User: Which surface does this nanobody cover on gp13, a probable scaffold protein of phage T7?

Target: MMTIRPTKSTDFEVFTPAHHDILEAKAAGIEPSFPDASECVTLSLYGFPLAIGGNCGDQCWFVTSDQVWRLSGKAKRKFRKLIMEYRDKMLEKYDTLWNYVWVGNTSHIRFLKTIGAVFHEEYTRDGQFQLFTITKGG

Starting nanobody: EVQLVESGGGLVQPGGSLTLSCAASGFTFSDYSMAWYRQAPGKKRELVAYINIFGSTNYMKSVKGRFTISRDNAKNSVYLQMNSLRAEDTAVYYCAAIFGGPFGKYWGQGTLVTVSS

This is the structural model for those sequences.
């Protein structure tokens, strides 16, 4: 059973971020710290967290587990479908979702493109992060 | 080092107006969303107004139509124009820079707004 649910504080205790998400935090130069669990959602498989994410206003974010790489193709498609459903729910509230992503996080960038992200190369943060937007497409 | 310095708080009568300002330094201001939060005694800190990097805004229901958030990227500043103030708007108002997700928020020290007869 793969679902998105409210984050439990115990999710943070068992969650190990994917290597590229760890490298992204180092590139940001900021000590990573998840927001309070009440501000987050967890994508879980049989109760185990595969991703933790959320929104601050229209700024969306998520971090993937180091276990996502091991999912079968079928499970990866379900993972993507759940993320797209969450995206669509947020787009009911906001015209545009956006964030910056570290340019070295190539797996994250590829995934974001599959869910409708448009990357704006002329808008970088410190030359290391690229702006992306997701809109209700035409 | 990141700094957010709020100003403009004070005592005002019901129905009055105040403008809060927040001067930012230590980061590329135009790259980050900014917000005003408030915390009344005995209450949790709550989001009042939010402005993203594109200038798009959102407000809590009870202040919509009365408060206006704006930003001036050239001055590295964010403002909260508060009109038609009510007693329930009494709180410490905090400026926040939104770094996003696992990078969190940076908070200013706050400025007190008291709405009283």
């Amino acid at each position: 059973m793969m679902t998105i649910r409210p984050t439990k504080s115990t999710d943070f205790e068992v969650f190990t971020p994917a290597h590229h998400d760890i490298l992204e935090a180092k590139a940001a130069g900021i000590e990573p710290s998840f927001p309070d669990a009440s501000e987050c959602v967890t994508l879980s498989l049989y109760g185990f967290p595969l991703a933790i994410g959320g929104n601050c206003g229209d700024q969306c974010w998520f971090v993937t587990s180091d276990q996502v790489w091991r999912l079968s193709g079928k499970a990866k498609r379900k993972f993507r479908k759940l993320i797209m459903e969450y995206r669509d729910k947020m787009l009911e509230k906001y015209d545009t979702l956006w964030n910056y992503v570290w340019v070295g996080n190539t797996s994250h960038i590829r995934f974001l493109k599959t869910i409708g992200a448009v990357f704006h190369e002329e808008y970088t943060r410190d030359g290391q992060f690229q702006l992306f937007t997701i809109t209700k497409g035409g | 080092e990141v700094q957010l310095v709020e100003s403009g708080g004070g005592l005002v009568q019901p129905g009055g107006s105040l403008t809060l300002s927040c001067a930012a330094s230590g980061f590329t201001f135009s790259d980050y969303s900014m917000a005003w939060y408030r915390q009344a005694p005995g209450k949790k800190r709550e989001l009042v107004a939010y402005i993203n990097i594109f200038g798009s805004t959102n407000y809590m229901k009870s202040v919509k139509g009365r408060f206006t958030i704006s930003r001036d990227n050239a001055k590295n500043s964010v403002y909260l124009q508060m009109n038609s103030l009510r007693a329930e708007d009494t709180a410490v108002y905090y400026c926040a820079a939104i770094f996003g997700g696992p990078f969190g928020k940076y908070w200013g020290q706050g400025t007190l707004v008291t709405v009283s007869s």

Expert: It covers strands rich in aromatic residues, along with neighbouring helices and loops. All structures and outcomes here are computed predictions about the interface, not measurements. Numbering runs sequentially along each chain, not by an antibody scheme.

User: In the binder's CDR2, Asn52 hydrogen-bonds to target Asp58 and rests against Trp98. What does Asn52→Ser do?

Expert: It is predicted to be harmless, without improving anything. Serine keeps the Trp98 contact but loses the bond, which a new one from binder Ser33 to target Gln59 may offset. The starting sequence remains the template for further edits.

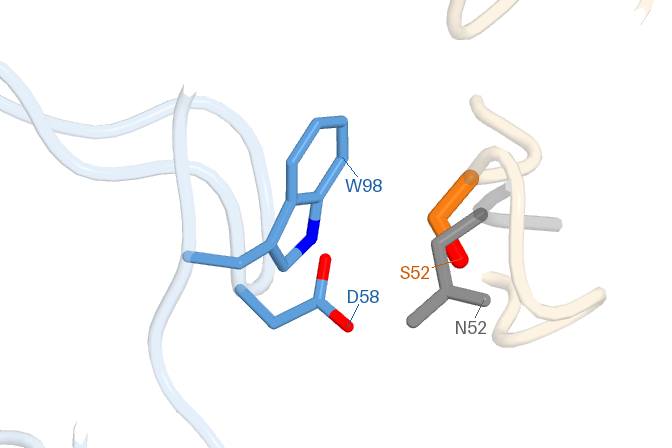
Asn52→Ser beside target Asp58 and Trp98, with the old side chain gray, the new one orange and target residues blue. Each close-up shows one of several predicted models, with close polar atoms joined by dashes; the text counts only contacts that most of the models share.

User: What about Tyr32→Phe in CDR1 with Gly100→Leu in CDR3? The tyrosine lies against target Arg125, and the glycine grazes Gln59.

Expert: This design is predicted to bind far better and becomes the template. Phe32 hardly reaches Arg125, while Leu100 meets target Glu24, Tyr100 and Phe129 and bonds through its backbone to Asn99. Burying leucine against aromatic rings is a plausible reason, though neither edit is tested alone.

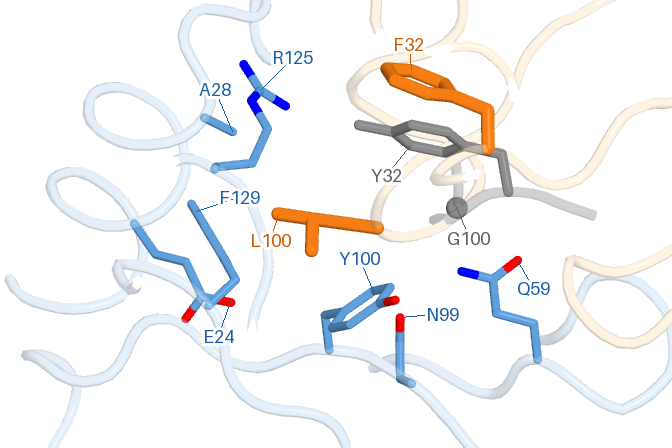
Gly100→Leu and Tyr32→Phe with target Glu24, Tyr100, Arg125 and Phe129.

User: Binder Tyr50 touches target Cys56 and Gly57, bonding to Asp58 and the Cys56 backbone, while binder Gly104 brushes target Ile30. How do Tyr50→Lys and Gly104→Met fare?

Expert: Little change is expected, so the template stands. Lys50 keeps the Cys56 bond and trades Asp58 for Gln59, and Met104 covers target Ala25, Ala28 and Ile30. The added nonpolar contact may balance the loss of the ring.

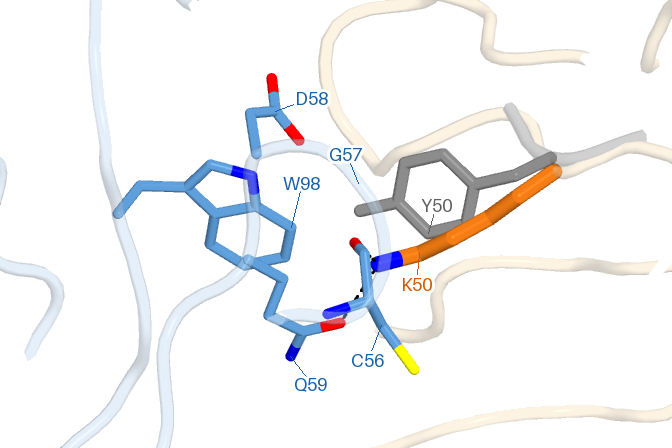
Tyr50→Lys near target Cys56, Asp58 and Gln59.

User: And Lys105→Ala? In the template, this CDR3 lysine only skims target Ile30, Glu39 and Cys56.

Expert: The predicted effect is neutral, and the edit is not kept. Alanine makes no lasting target contact, suggesting that the lysine contributes little here.

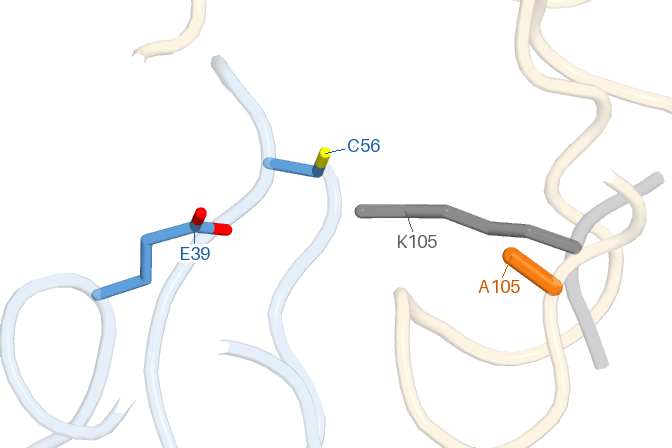
Lys105→Ala near target Glu39 and Cys56.

User: Phe103 in CDR3 sits against target Pro32 and Val63. What happens with Phe103→Arg?

Expert: It is expected to hurt, so phenylalanine stays. Arginine contacts target Trp61 and Val63 and bonds through its backbone to target Ser33. Meanwhile, binder Ile98 leaves target Cys56, and binder Leu100 loses its bond to Asn99. The cost in this template may lie in disturbing the surrounding loop.

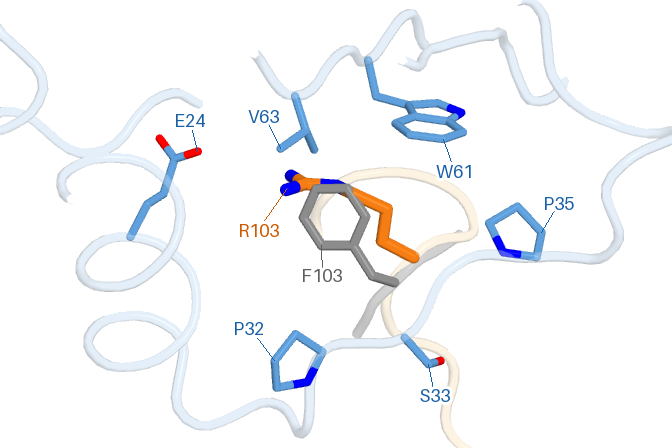
Phe103→Arg among target Pro32, Ser33, Trp61 and Val63.

User: How about Phe99→Tyr with Leu100→Phe? Binder Phe99 contacts target Ala28, Tyr100, Thr124, Arg125 and Phe129, next to the leucine's site on Glu24, Tyr100 and Phe129.

Expert: The pair is predicted to be very harmful and is dropped. Tyr99 hydrogen-bonds to target Arg125 and the Ala28 backbone but leaves Tyr100 and Phe129. Phe100 touches those rings, yet loses Glu24 and the Asn99 bond. The larger side chains may fit poorly together, although either could be responsible.

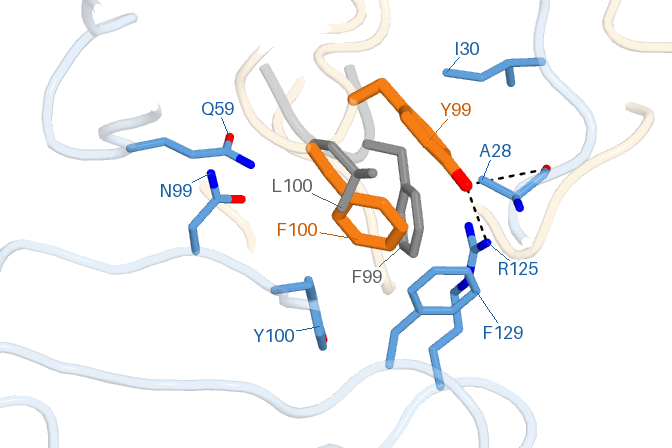
Phe99→Tyr and Leu100→Phe with target Ala28, Tyr100, Arg125 and Phe129.

User: In CDR2, Phe54 leans on target Trp98 and Leu131. What follows from Phe54→Arg?

Expert: The design is predicted to bind worse, leaving the template unchanged. Arginine gives up both contacts for a salt bridge to target Glu122, which probably cannot repay the lost hydrophobic packing.

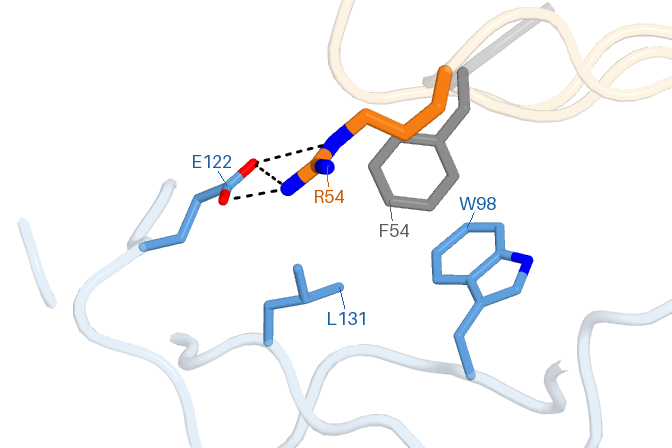
Phe54→Arg with target Trp98, Glu122 and Leu131.

User: What does Gly104→Phe do, given that this CDR3 glycine scarcely reaches target Ile30?

Expert: It is expected to help, and it joins the template. The ring lies across target Ala25, Ile30 and Pro32, likely burying a nonpolar patch that glycine leaves open. Methionine reaches this area too, but its effect cannot be separated from that of Tyr50→Lys.

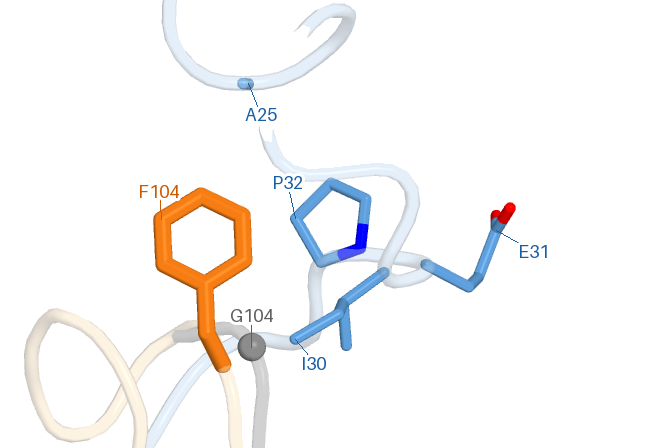
Gly104→Phe beside target Ala25, Ile30 and Pro32.

User: Binder Phe103 now touches target Phe12, Phe34, Pro35 and Trp61, with a backbone bond to target Ser33. What about Phe103→Trp?

Expert: Predicted binding is about the same, so the template keeps phenylalanine. Tryptophan retains Ser33, Pro35 and Trp61 while exchanging Phe12 and Phe34 for Val63, apparently an even trade.

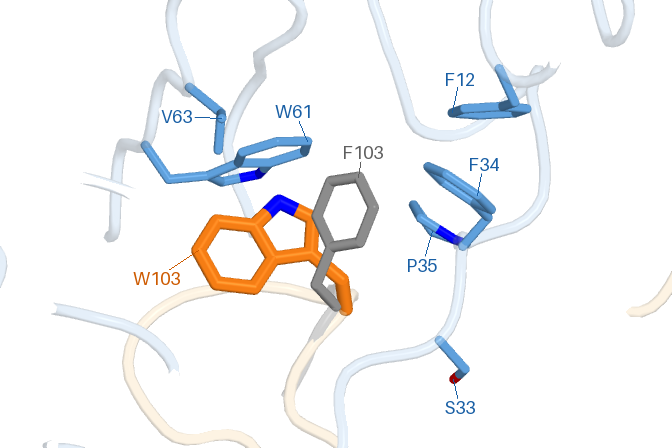
Phe103→Trp among target Phe12, Pro35, Trp61 and Val63.

User: Its CDR3 neighbour Pro102 rests on target Pro35 and Trp61. How does Pro102→Ile do?

Expert: This edit is expected to hurt badly and is left out. Isoleucine still finds target Phe34, Trp61 and Val63, so local contacts do not explain the drop. Proline's rigidity may hold the loop in a shape that seats the whole binder, since CDR1 also loses contact with target Thr124 and Ile30.

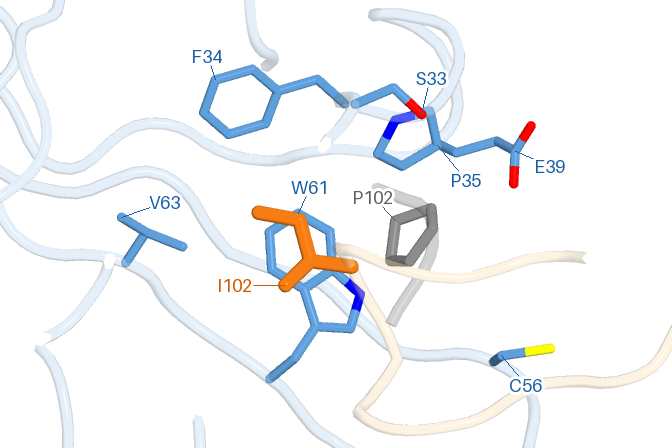
Pro102→Ile near target Phe34, Pro35, Trp61 and Val63.

User: And Gly101→Ile, where the binder's glycine lightly touches target Gln59 and Trp61?

Expert: That design is predicted to bind far worse, so glycine remains. Isoleucine reaches target Glu24, but binder Phe32 loses Ile30 and binder Tyr37 loses a bond to Glu39. The loop may need glycine's small size or unusual backbone angles.

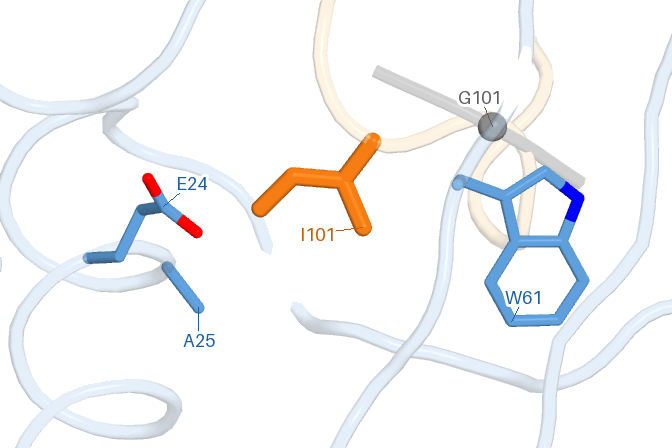
Gly101→Ile near target Glu24, Ala25 and Trp61.

User: What about Asn58→Arg with Leu100→Glu? The CDR2 asparagine grazes target Gly57 and Tyr94, and the leucine contacts target Glu24, Tyr100 and Phe129.

Expert: Together they are predicted to be very harmful, and neither is kept. Arg58 makes only glancing contacts. Glu100 occupies leucine's site, putting a negative charge beside target Glu24. Repulsion and charge burial are likely costs, though the arginine's share is unknown.

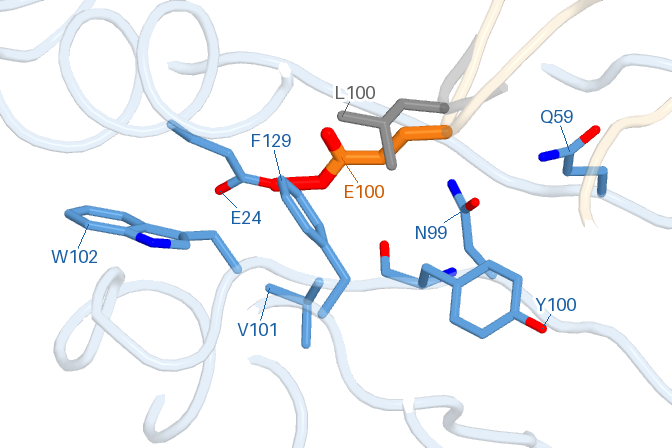
Leu100→Glu with target Glu24, Tyr100 and Phe129.

User: Ile98 in CDR3 makes only faint contact with target Gln59. What comes of Ile98→Gln?

Expert: It is expected to hurt, and the template keeps isoleucine. Glutamine gains a hydrogen bond to Gln59, but CDR1 slips off target Thr124 and Ile30. The bond may not repay that shift and the cost of taking an amide out of water.

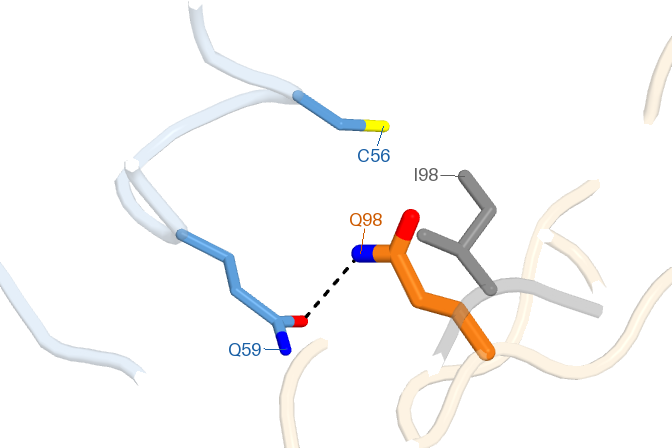
Ile98→Gln beside target Cys56 and Gln59.

User: What does Phe103→Arg do in the current template, where the ring meets target Phe12, Phe34, Pro35 and Trp61?

Expert: Here it is predicted to be helpful and is carried forward. Arginine keeps the backbone bond to target Ser33 and lies along Ser33, Phe34, Trp61 and Val63, while binder Phe104 gains target Ala28. Only Gly104→Phe separates this template from the one where the same edit is expected to hurt, so Phe104 may anchor the loop in a way that accommodates arginine.

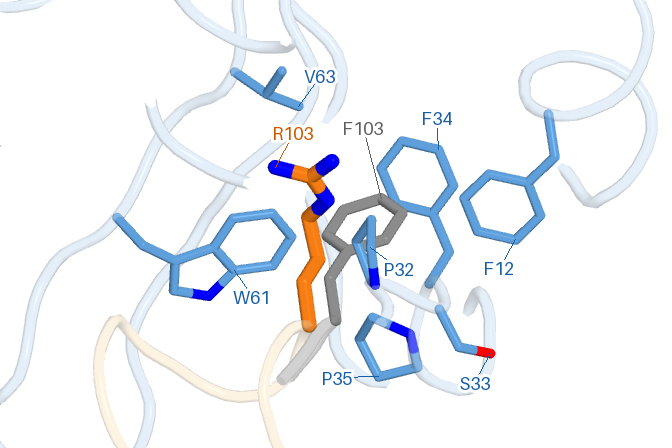
Phe103→Arg among target Ser33, Phe34, Trp61 and Val63.

User: Which design is best overall?

Expert: The one carrying Tyr32→Phe, Gly100→Leu, Phe103→Arg and Gly104→Phe. It is predicted to bind far better than the start, with a confidently modelled interface.

Final nanobody: EVQLVESGGGLVQPGGSLTLSCAASGFTFSDFSMAWYRQAPGKKRELVAYINIFGSTNYMKSVKGRFTISRDNAKNSVYLQMNSLRAEDTAVYYCAAIFLGPRFKYWGQGTLVTVSS

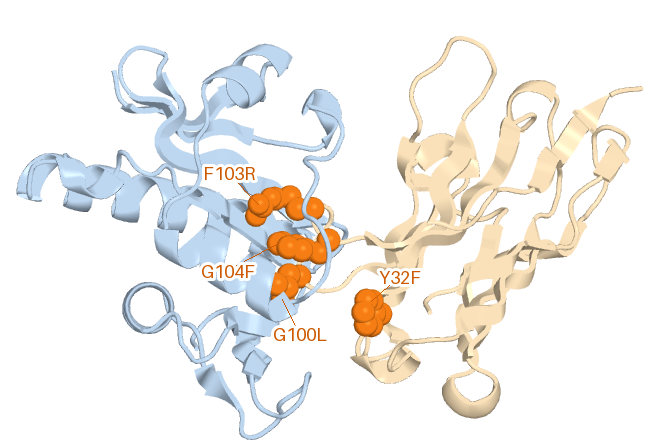
The final complex, with the target pale blue, the binder pale orange and the changed side chains as orange spheres.

User: What does this target want from a binder?

Expert: The predictions favor hydrophobic coverage: binder Phe54 on target Trp98 and Leu131, binder Phe99 and Leu100 on target Tyr100 and Phe129, and binder Phe104 around target Ile30, which binder Phe32 also touches. Within CDR3, they favor keeping Ile98, Gly101 and Pro102. Position 103 accepts phenylalanine or tryptophan, with arginine preferred only alongside Phe104.

They disfavor swapping the hydrophobic residues at binder positions 54 and 98 for arginine and glutamine, even when a salt bridge or hydrogen bond appears. The paired edits also caution against enlarging positions 99 and 100 together, or placing an acid beside target Glu24.